Client: A histidine on a helix, flanked by alanines and leucines, marks my site on the Death on curing protein from Polynucleobacter.

The target is: MHFHLLDESDLVEIHDSVIGSHELQGLAVDKSLSGVLARLQNRINYGLMNDVFQYAACAGIFIAKAHCFNDANKRTAAAVVHLILLTHNYSPNFDNNDLGKWIVLVVNDALDEGQFAEFLRQTC

My starting minibinder is: MENIKKYFEKLLREVTDDEDILEYAGGDDDDDDVDEFAEKFATLKRLMKKFLEQLEKQENIDERLLKKLAIAAVAAQFFLEEFKEKLNQ

Backbone model:
Amino acid sequence: MHFHLLDESDLVEIHDSVIGSHELQGLAVDKSLSGVLARLQNRINYGLMNDVFQYAACAGIFIAKAHCFNDANKRTAAAVVHLILLTHNYSPNFDNNDLGKWIVLVVNDALDEGQFAEFLRQTC
Amino acid sequence: MENIKKYFEKLLREVTDDEDILEYAGGDDDDDDVDEFAEKFATLKRLMKKFLEQLEKQENIDERLLKKLAIAAVAAQFFLEEFKEKLNQ
């Protein structure tokens, strides 16, 4: 399986695209995106991802939990999930409210990463 | 890459088939919320046109274009959903 990888500019572009003009823009004080991307790359390098749905779920969770942006962290996480699926030739059949609910549940440890990945798999 | 085309077409139908959205967006007011959605939607339409042109020429799909198209589609959907929530309040 070959994944289309994300870099820092991708995350910034996604965030800038989904945040409203009236919200607090940009990275939170003393936050950076390098740690989140390094953790995601380590998961890929150690062969811990078997399909794109595991990749998307992991990326979404890492971004939501890292809270690197002032505003729109969960929204950015949902957008990243969508992006990964679309760029790997899937057509998601869920809206952002559905993703938001799942992201909240996983961030709060009410569901695990594997359950989130399975939801994505069943709805693409 | 038919999947992004399907995603875009679904988004277009949600906008064009919803009479409340059409009425609100058709207003003459310079509303900031309408401007944000319109901007994201215009970007999506432009990138979709480029994408369809590459498909018609049977060129290799530019991965950078595909990524930008996906971002534009997701952004348009976020603002459409936010816009719909305002209409229902």

How do they meet?

Consultant: All the structures and effects I describe are computed, not measured. The histidine is the target's His82. The binder's helix 4 lies across it, reaching from target Asp10 and Glu13 to Asn96, while the binder's helix 1 covers target Leu86.

Client: Does E63M/K67Q/Q77A weaken binding?

Consultant: No, predicted binding looks unaffected, and the starting design remains the running best. In helix 4, binder Gln67 replaces a salt bridge to target Asp10 with a hydrogen bond, which may be an adequate substitute. Binder positions 63 and 77 only graze the target before and after.

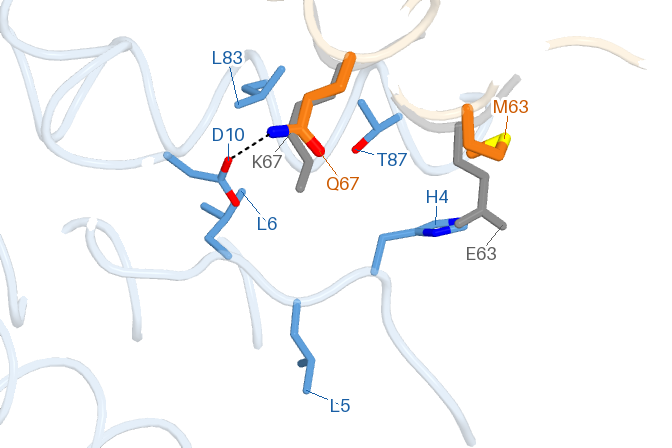
K67Q and E63M near target Asp10 and His4, with old side chains gray, new ones orange and target residues blue. Each close-up shows one of several predicted models, with close polar atoms joined by dashes; the description keeps to bonds found in a majority of the models.

Client: Does E23D/Q77S/F79D leave the binder's affinity intact?

Consultant: Predicted affinity actually increases, making this the running best. Binder Ser77 hydrogen-bonds to target Asn96, which the longer glutamine only brushed. Binder Asp79 gives up the phenylalanine's packing on target Val18 and Gly20, and position 23 stays clear of the target. The new bond may help, but no change is tested alone.

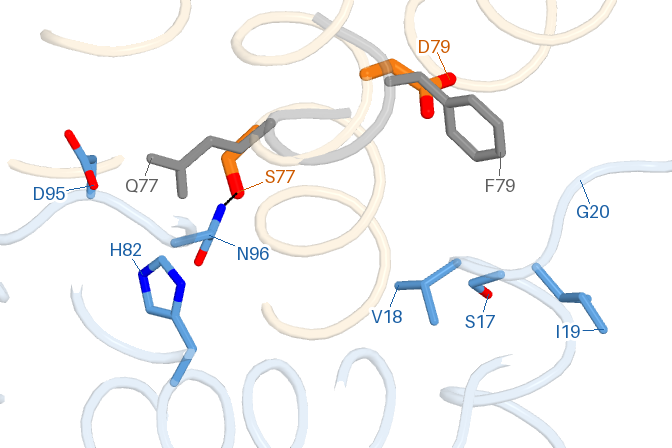
Q77S and F79D with target Val18, Gly20 and Asn96.

Client: Could you check whether Y7I/V74Y gives the target a stronger partner than the running best?

Consultant: No, a far weaker one is predicted, with no reliable bound arrangement. Binder Tyr7 had hydrogen-bonded to target His82 and lain against Leu86, while binder Val74 fitted against target Ile14, Ala79 and His82. Isoleucine cannot make that bond, and tyrosine may be too bulky for the valine's space.

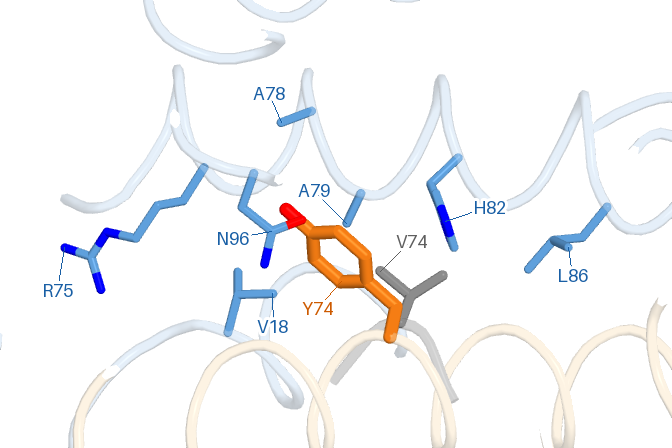
V74Y among target Ala78, Ala79 and His82.

Client: Does D35R/E56H/I71M weaken binding?

Consultant: No, it strengthens predicted binding and becomes the running best. Binder Ile71 rested on target Glu13, Ile14 and Leu83; Met71 rests on Asp10, Glu13 and Leu83. A flexible, unbranched chain may follow this surface better. Binder Arg35 and His56 make no lasting contact, though they reduce the binder's negative charge, which could also help near an acidic site.

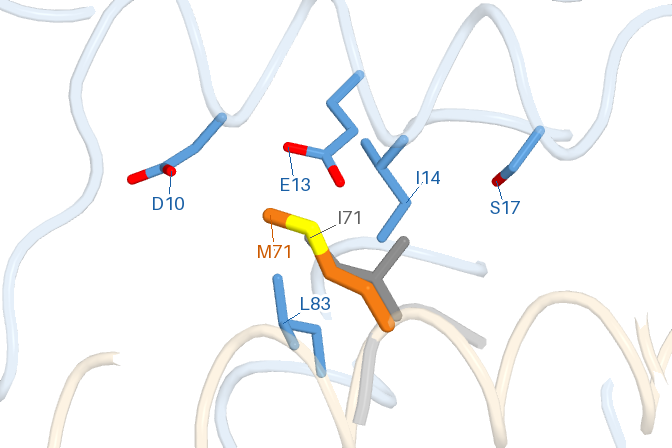
I71M beside target Asp10, Glu13, Ile14 and Leu83.

Client: Is affinity preserved with I4Q/A70L?

Consultant: No, predicted affinity drops. Binder Gln4 adds hydrogen bonds to target Asn89 and the Leu86 backbone, and binder Leu70 extends the alanine's contact with Leu86 to Thr87. Yet binder Tyr7, Glu63 and Leu66 lose packing on target Pro92, His4 and Thr87, respectively. The added bonds may come at the expense of the surrounding fit.

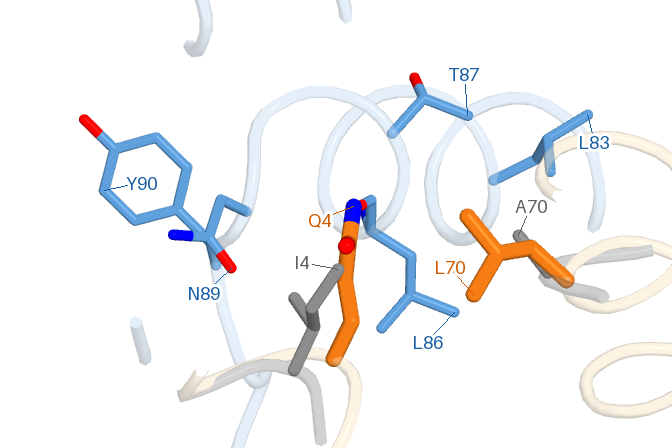
I4Q and A70L near target Leu86, Thr87 and Asn89.

Client: Would S77P/F78Y make a stronger partner than the running best?

Consultant: No, a much weaker one in the predictions. Binder Pro77 loses the hydrogen bond to target Asn96 and probably strains helix 4. Binder Phe78 nestled among target Val18, Arg75, Ala78, Ala79 and Asn96; tyrosine keeps only Val18 and Asn96, perhaps because its hydroxyl is awkward to bury.

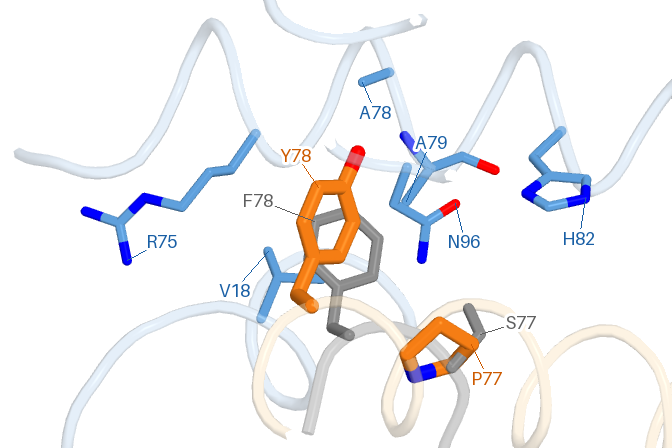
F78Y and S77P with target Val18, Arg75, Ala78, Ala79 and Asn96.

Client: Does F8A/F83L weaken binding?

Consultant: No, binding is predicted to strengthen, so this is now the running best. Binder Phe8 only skimmed target Leu86, and neither new side chain holds a contact. Elsewhere, binder Asn3 gains hydrogen bonds to the backbone of target Leu86 and Tyr90, and binder Glu36 to that of Ser21, although binder Tyr7 loses its bond to His82. Smaller side chains may let the helices settle differently.

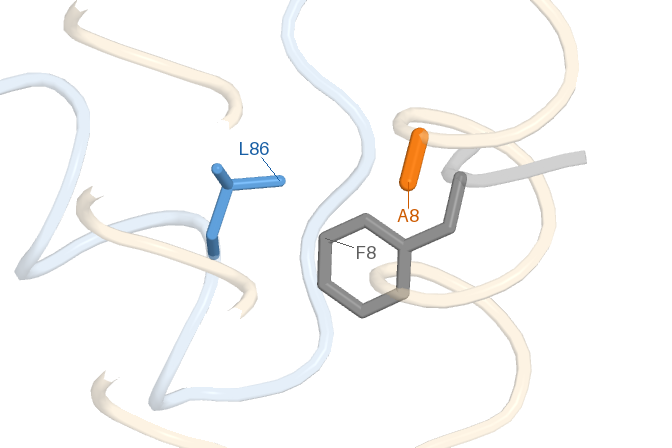
F8A beside target Leu86.

Client: Does Q54F/N60G leave affinity intact?

Consultant: No, predicted affinity falls sharply. Neither binder position, in helix 3 or the following loop, engages the target, but binder Glu36 lets go of target Ser21. A more flexible loop or a new aromatic ring might shift helix 3, though the contacts cannot establish that.

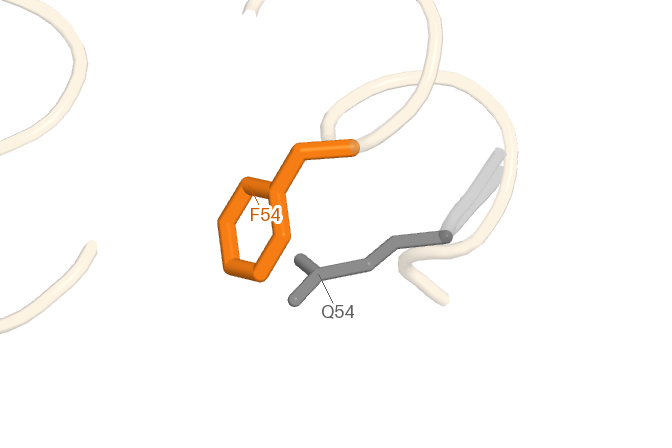
Q54F, with the old binder laid onto the new pose and no target residue close enough to draw.

Client: Does the target get a stronger partner from L12R/E19K/D28T?

Consultant: No, the predicted partner is far weaker. All three binder positions lie off the interface, and the small contact shifts elsewhere do not explain the loss. Replacing a leucine in helix 1 with charged arginine could disturb the binder's own packing.

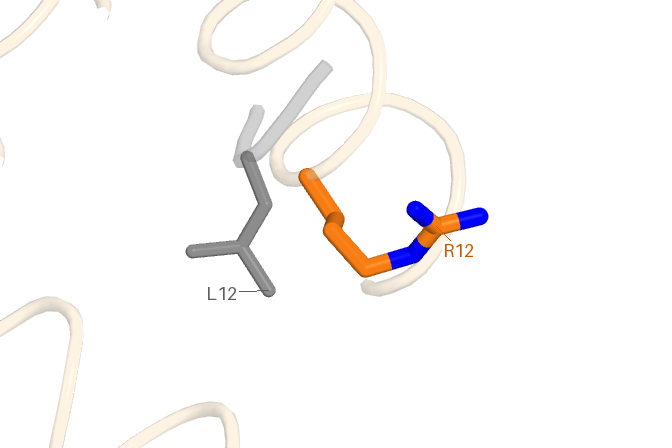
L12R, with no target residue close enough to draw.

Client: Does E9R/L11I/E19K weaken binding?

Consultant: No, modelled binding is about the same, and the running best stands. These binder residues in helices 1 and 2 stay out of steady contact. Since E19K is tolerated here, L12R or D28T looks the likelier cause of the previous loss.

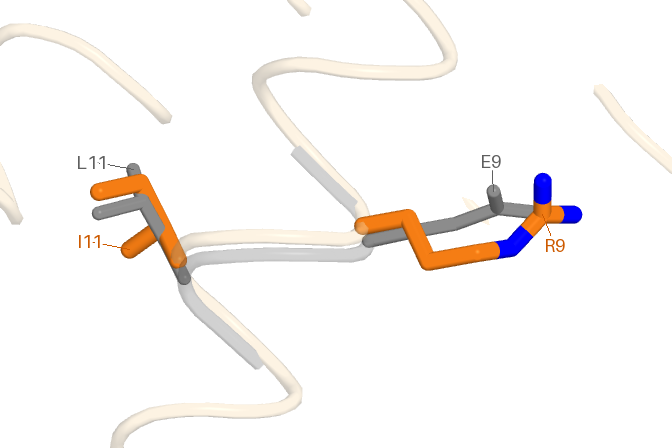
E9R and L11I, with no target residue within drawing range.

Client: Does affinity survive K49F/E85A?

Consultant: Yes, predicted affinity is intact, though not improved, so we keep the running best. Binder position 49 makes no lasting contact either way. Binder Glu85 only brushed target Asn97, so alanine probably gives up little.

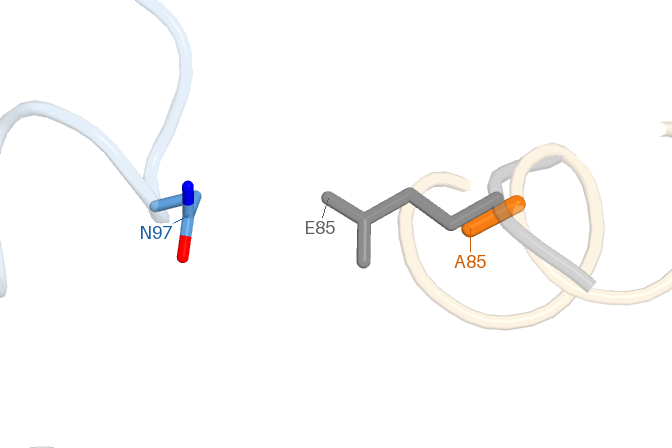
E85A near target Asn97.

Client: Could you check whether I4K/E81D makes a stronger partner?

Consultant: No, it is expected to be far weaker. Binder Lys4 loses the isoleucine's hydrophobic packing on target Leu86, and neighboring Asn3 loses its bonds to the target backbone. Binder Glu81, despite the like charge of nearby target Asp95, reached the backbone of Asn96 and Asn97. The shorter aspartate bonds only to Asn96, so both ends of the interface may suffer.

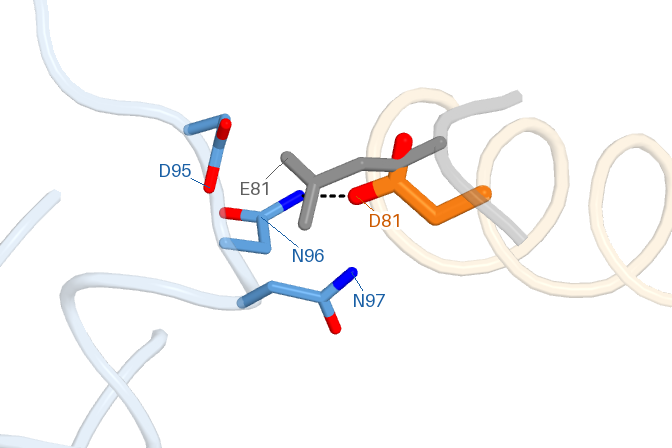
E81D with target Asp95, Asn96 and Asn97.

Client: Does K40S/S77Y/E85Q weaken binding?

Consultant: Yes, greatly, according to the predictions. Binder Lys40, in helix 3, donated a hydrogen bond to the backbone of target Ser17, which serine seems too short to reach. Binder Tyr77 leans on target His82 instead of bonding to Asn96, and binder Gln85 makes no steady contact. Binder Glu36 also loses some of its hold on target Ser21.

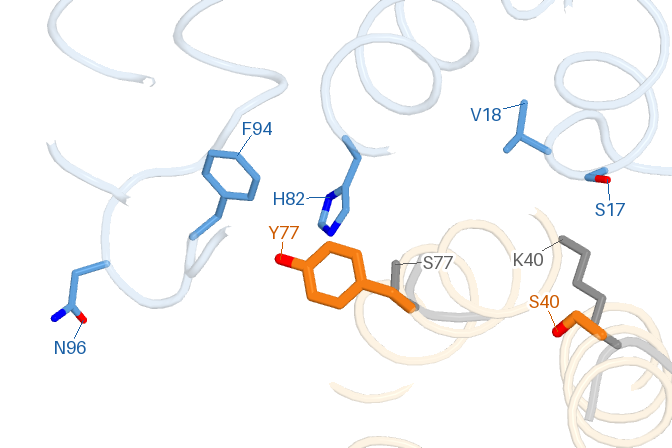
S77Y and K40S with target Ser17, His82 and Asn96.

Client: Does I4N/M71T/V74Y leave affinity intact?

Consultant: No, predicted affinity collapses, and no dependable complex emerges. Binder Ile4 had covered target Leu86, Met71 the patch around target Ile14 and Leu83, and Val74 target Ala79 and His82. All three nonpolar contacts change at once. Both designs containing V74Y fail this way, which suggests crowding without isolating it.

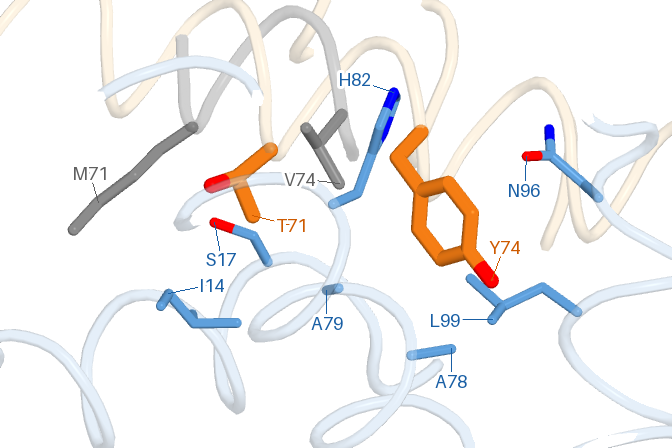
V74Y and M71T with target Ile14, Ala79 and His82.

Client: Would M1H/R35T/M71F give the target a stronger partner?

Consultant: No, a far weaker one is predicted. Binder Phe71 keeps the methionine's contacts with target Asp10, Glu13 and Leu83 but misses Ile14, and binder Lys68 loses its salt bridge to Glu13. The rigid ring may hold helix 4 away. Binder position 1 still just grazes target Asn89, and position 35 remains out of contact.

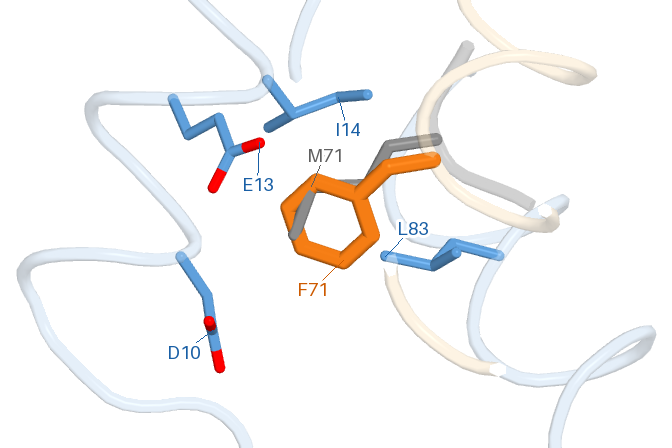
M71F against target Asp10, Glu13, Ile14 and Leu83.

Client: Does M1S/Y7W/K68N weaken binding?

Consultant: Yes, predicted binding is much weaker. Binder Trp7 covers target His82 and Leu86 as tyrosine did, and position 1 stays marginal. Binder Asn68, shorter and uncharged, cannot keep the salt bridge to target Glu13. That is a plausible cost, although the larger ring at position 7 could contribute.

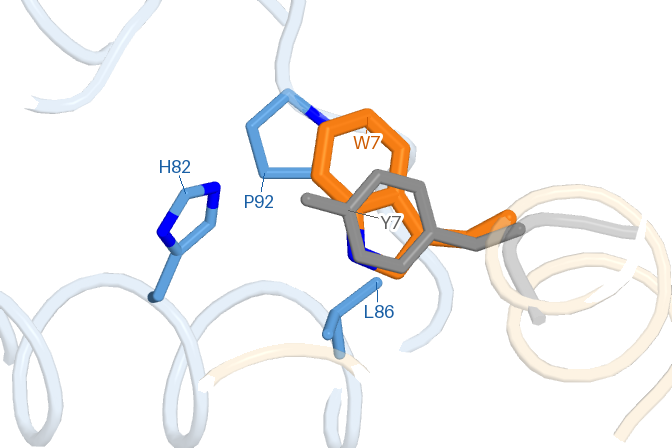
Y7W with target His82, Leu86 and Pro92.

Client: Is affinity maintained with I4N/E36A?

Consultant: No, computed affinity drops steeply. Binder Asn4 hardly reaches target Leu86, where isoleucine packed. Binder Ala36 has no carboxylate to accept hydrogen bonds from the side chain and backbone of target Ser21. Binder Asn3 and Lys40 find other bonding partners, apparently without compensating, and the salt bridge to target Glu13 disappears.

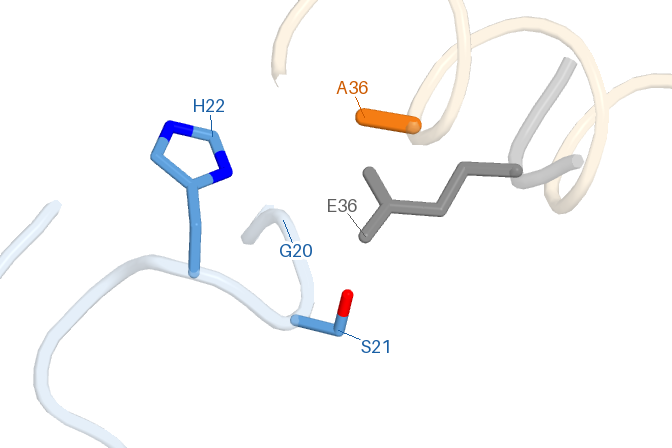
E36A beside target Gly20, Ser21 and His22.

Client: Could you check whether E9R/A25T/L87I yields a stronger partner?

Consultant: No, an equivalent one is predicted, leaving the running best in place. These binder positions, in helices 1, 2 and 4, have no steady target contact before or after, which fits their tolerance.

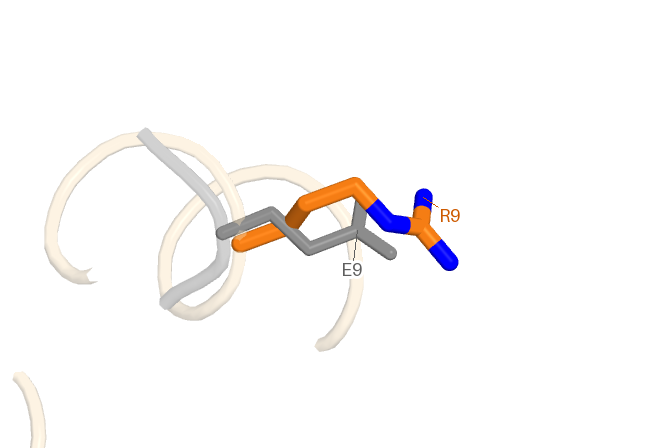
E9R, with no target residue near enough to draw.

Client: Which design is best overall?

Consultant: The one combining E23D/Q77S/F79D, D35R/E56H/I71M and F8A/F83L. Its predicted binding is far better than the start's, with a confidently modelled interface.

Its sequence is: MENIKKYAEKLLREVTDDEDILDYAGGDDDDDDVREFAEKFATLKRLMKKFLEQLHKQENIDERLLKKLAMAAVAASFDLEELKEKLNQ

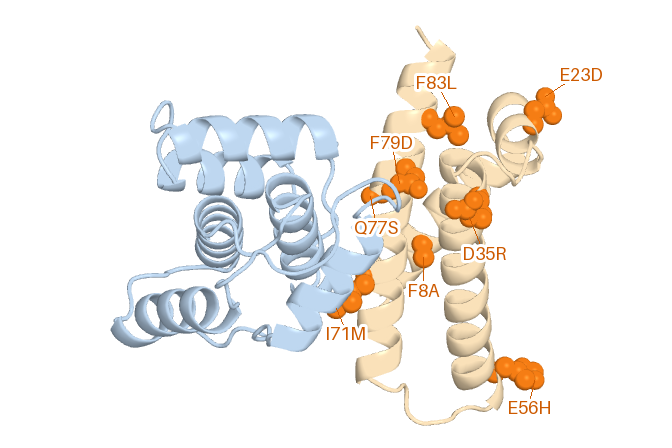
The final complex, with the target pale blue, the binder pale orange and side chains that differ from the start as orange spheres.

Client: What does this target want from a binder?

Consultant: The predictions favor a closely fitted nonpolar center on helix 4: flexible Met71 against target Ile14 and Leu83, compact Val74 against Ala79 and His82, and Phe78 between Val18 and Ala78. From helix 1, they favor hydrophobic Ile4 and aromatic Tyr7 over target Leu86.

Around that center, they favor polar side chains of the right length. Binder Asn3 bonds to the target backbone at Leu86 and Tyr90, Glu36 to target Ser21, Lys40 to Ser17, small Ser77 to Asn96, and Glu81 to Asn96 and Asn97. Binder Lys67 and Lys68 pair with target Asp10 and Glu13, though glutamine appears acceptable at 67.

They disfavor designs with aromatic rings at binder positions 71 or 74, proline or tyrosine at 77, polar residues at 4, or shorter side chains at 36, 40, 68 or 81. These changes all come in groups, so individual blame is uncertain. Positions away from the target also need care, since changes there can move predicted binding in either direction.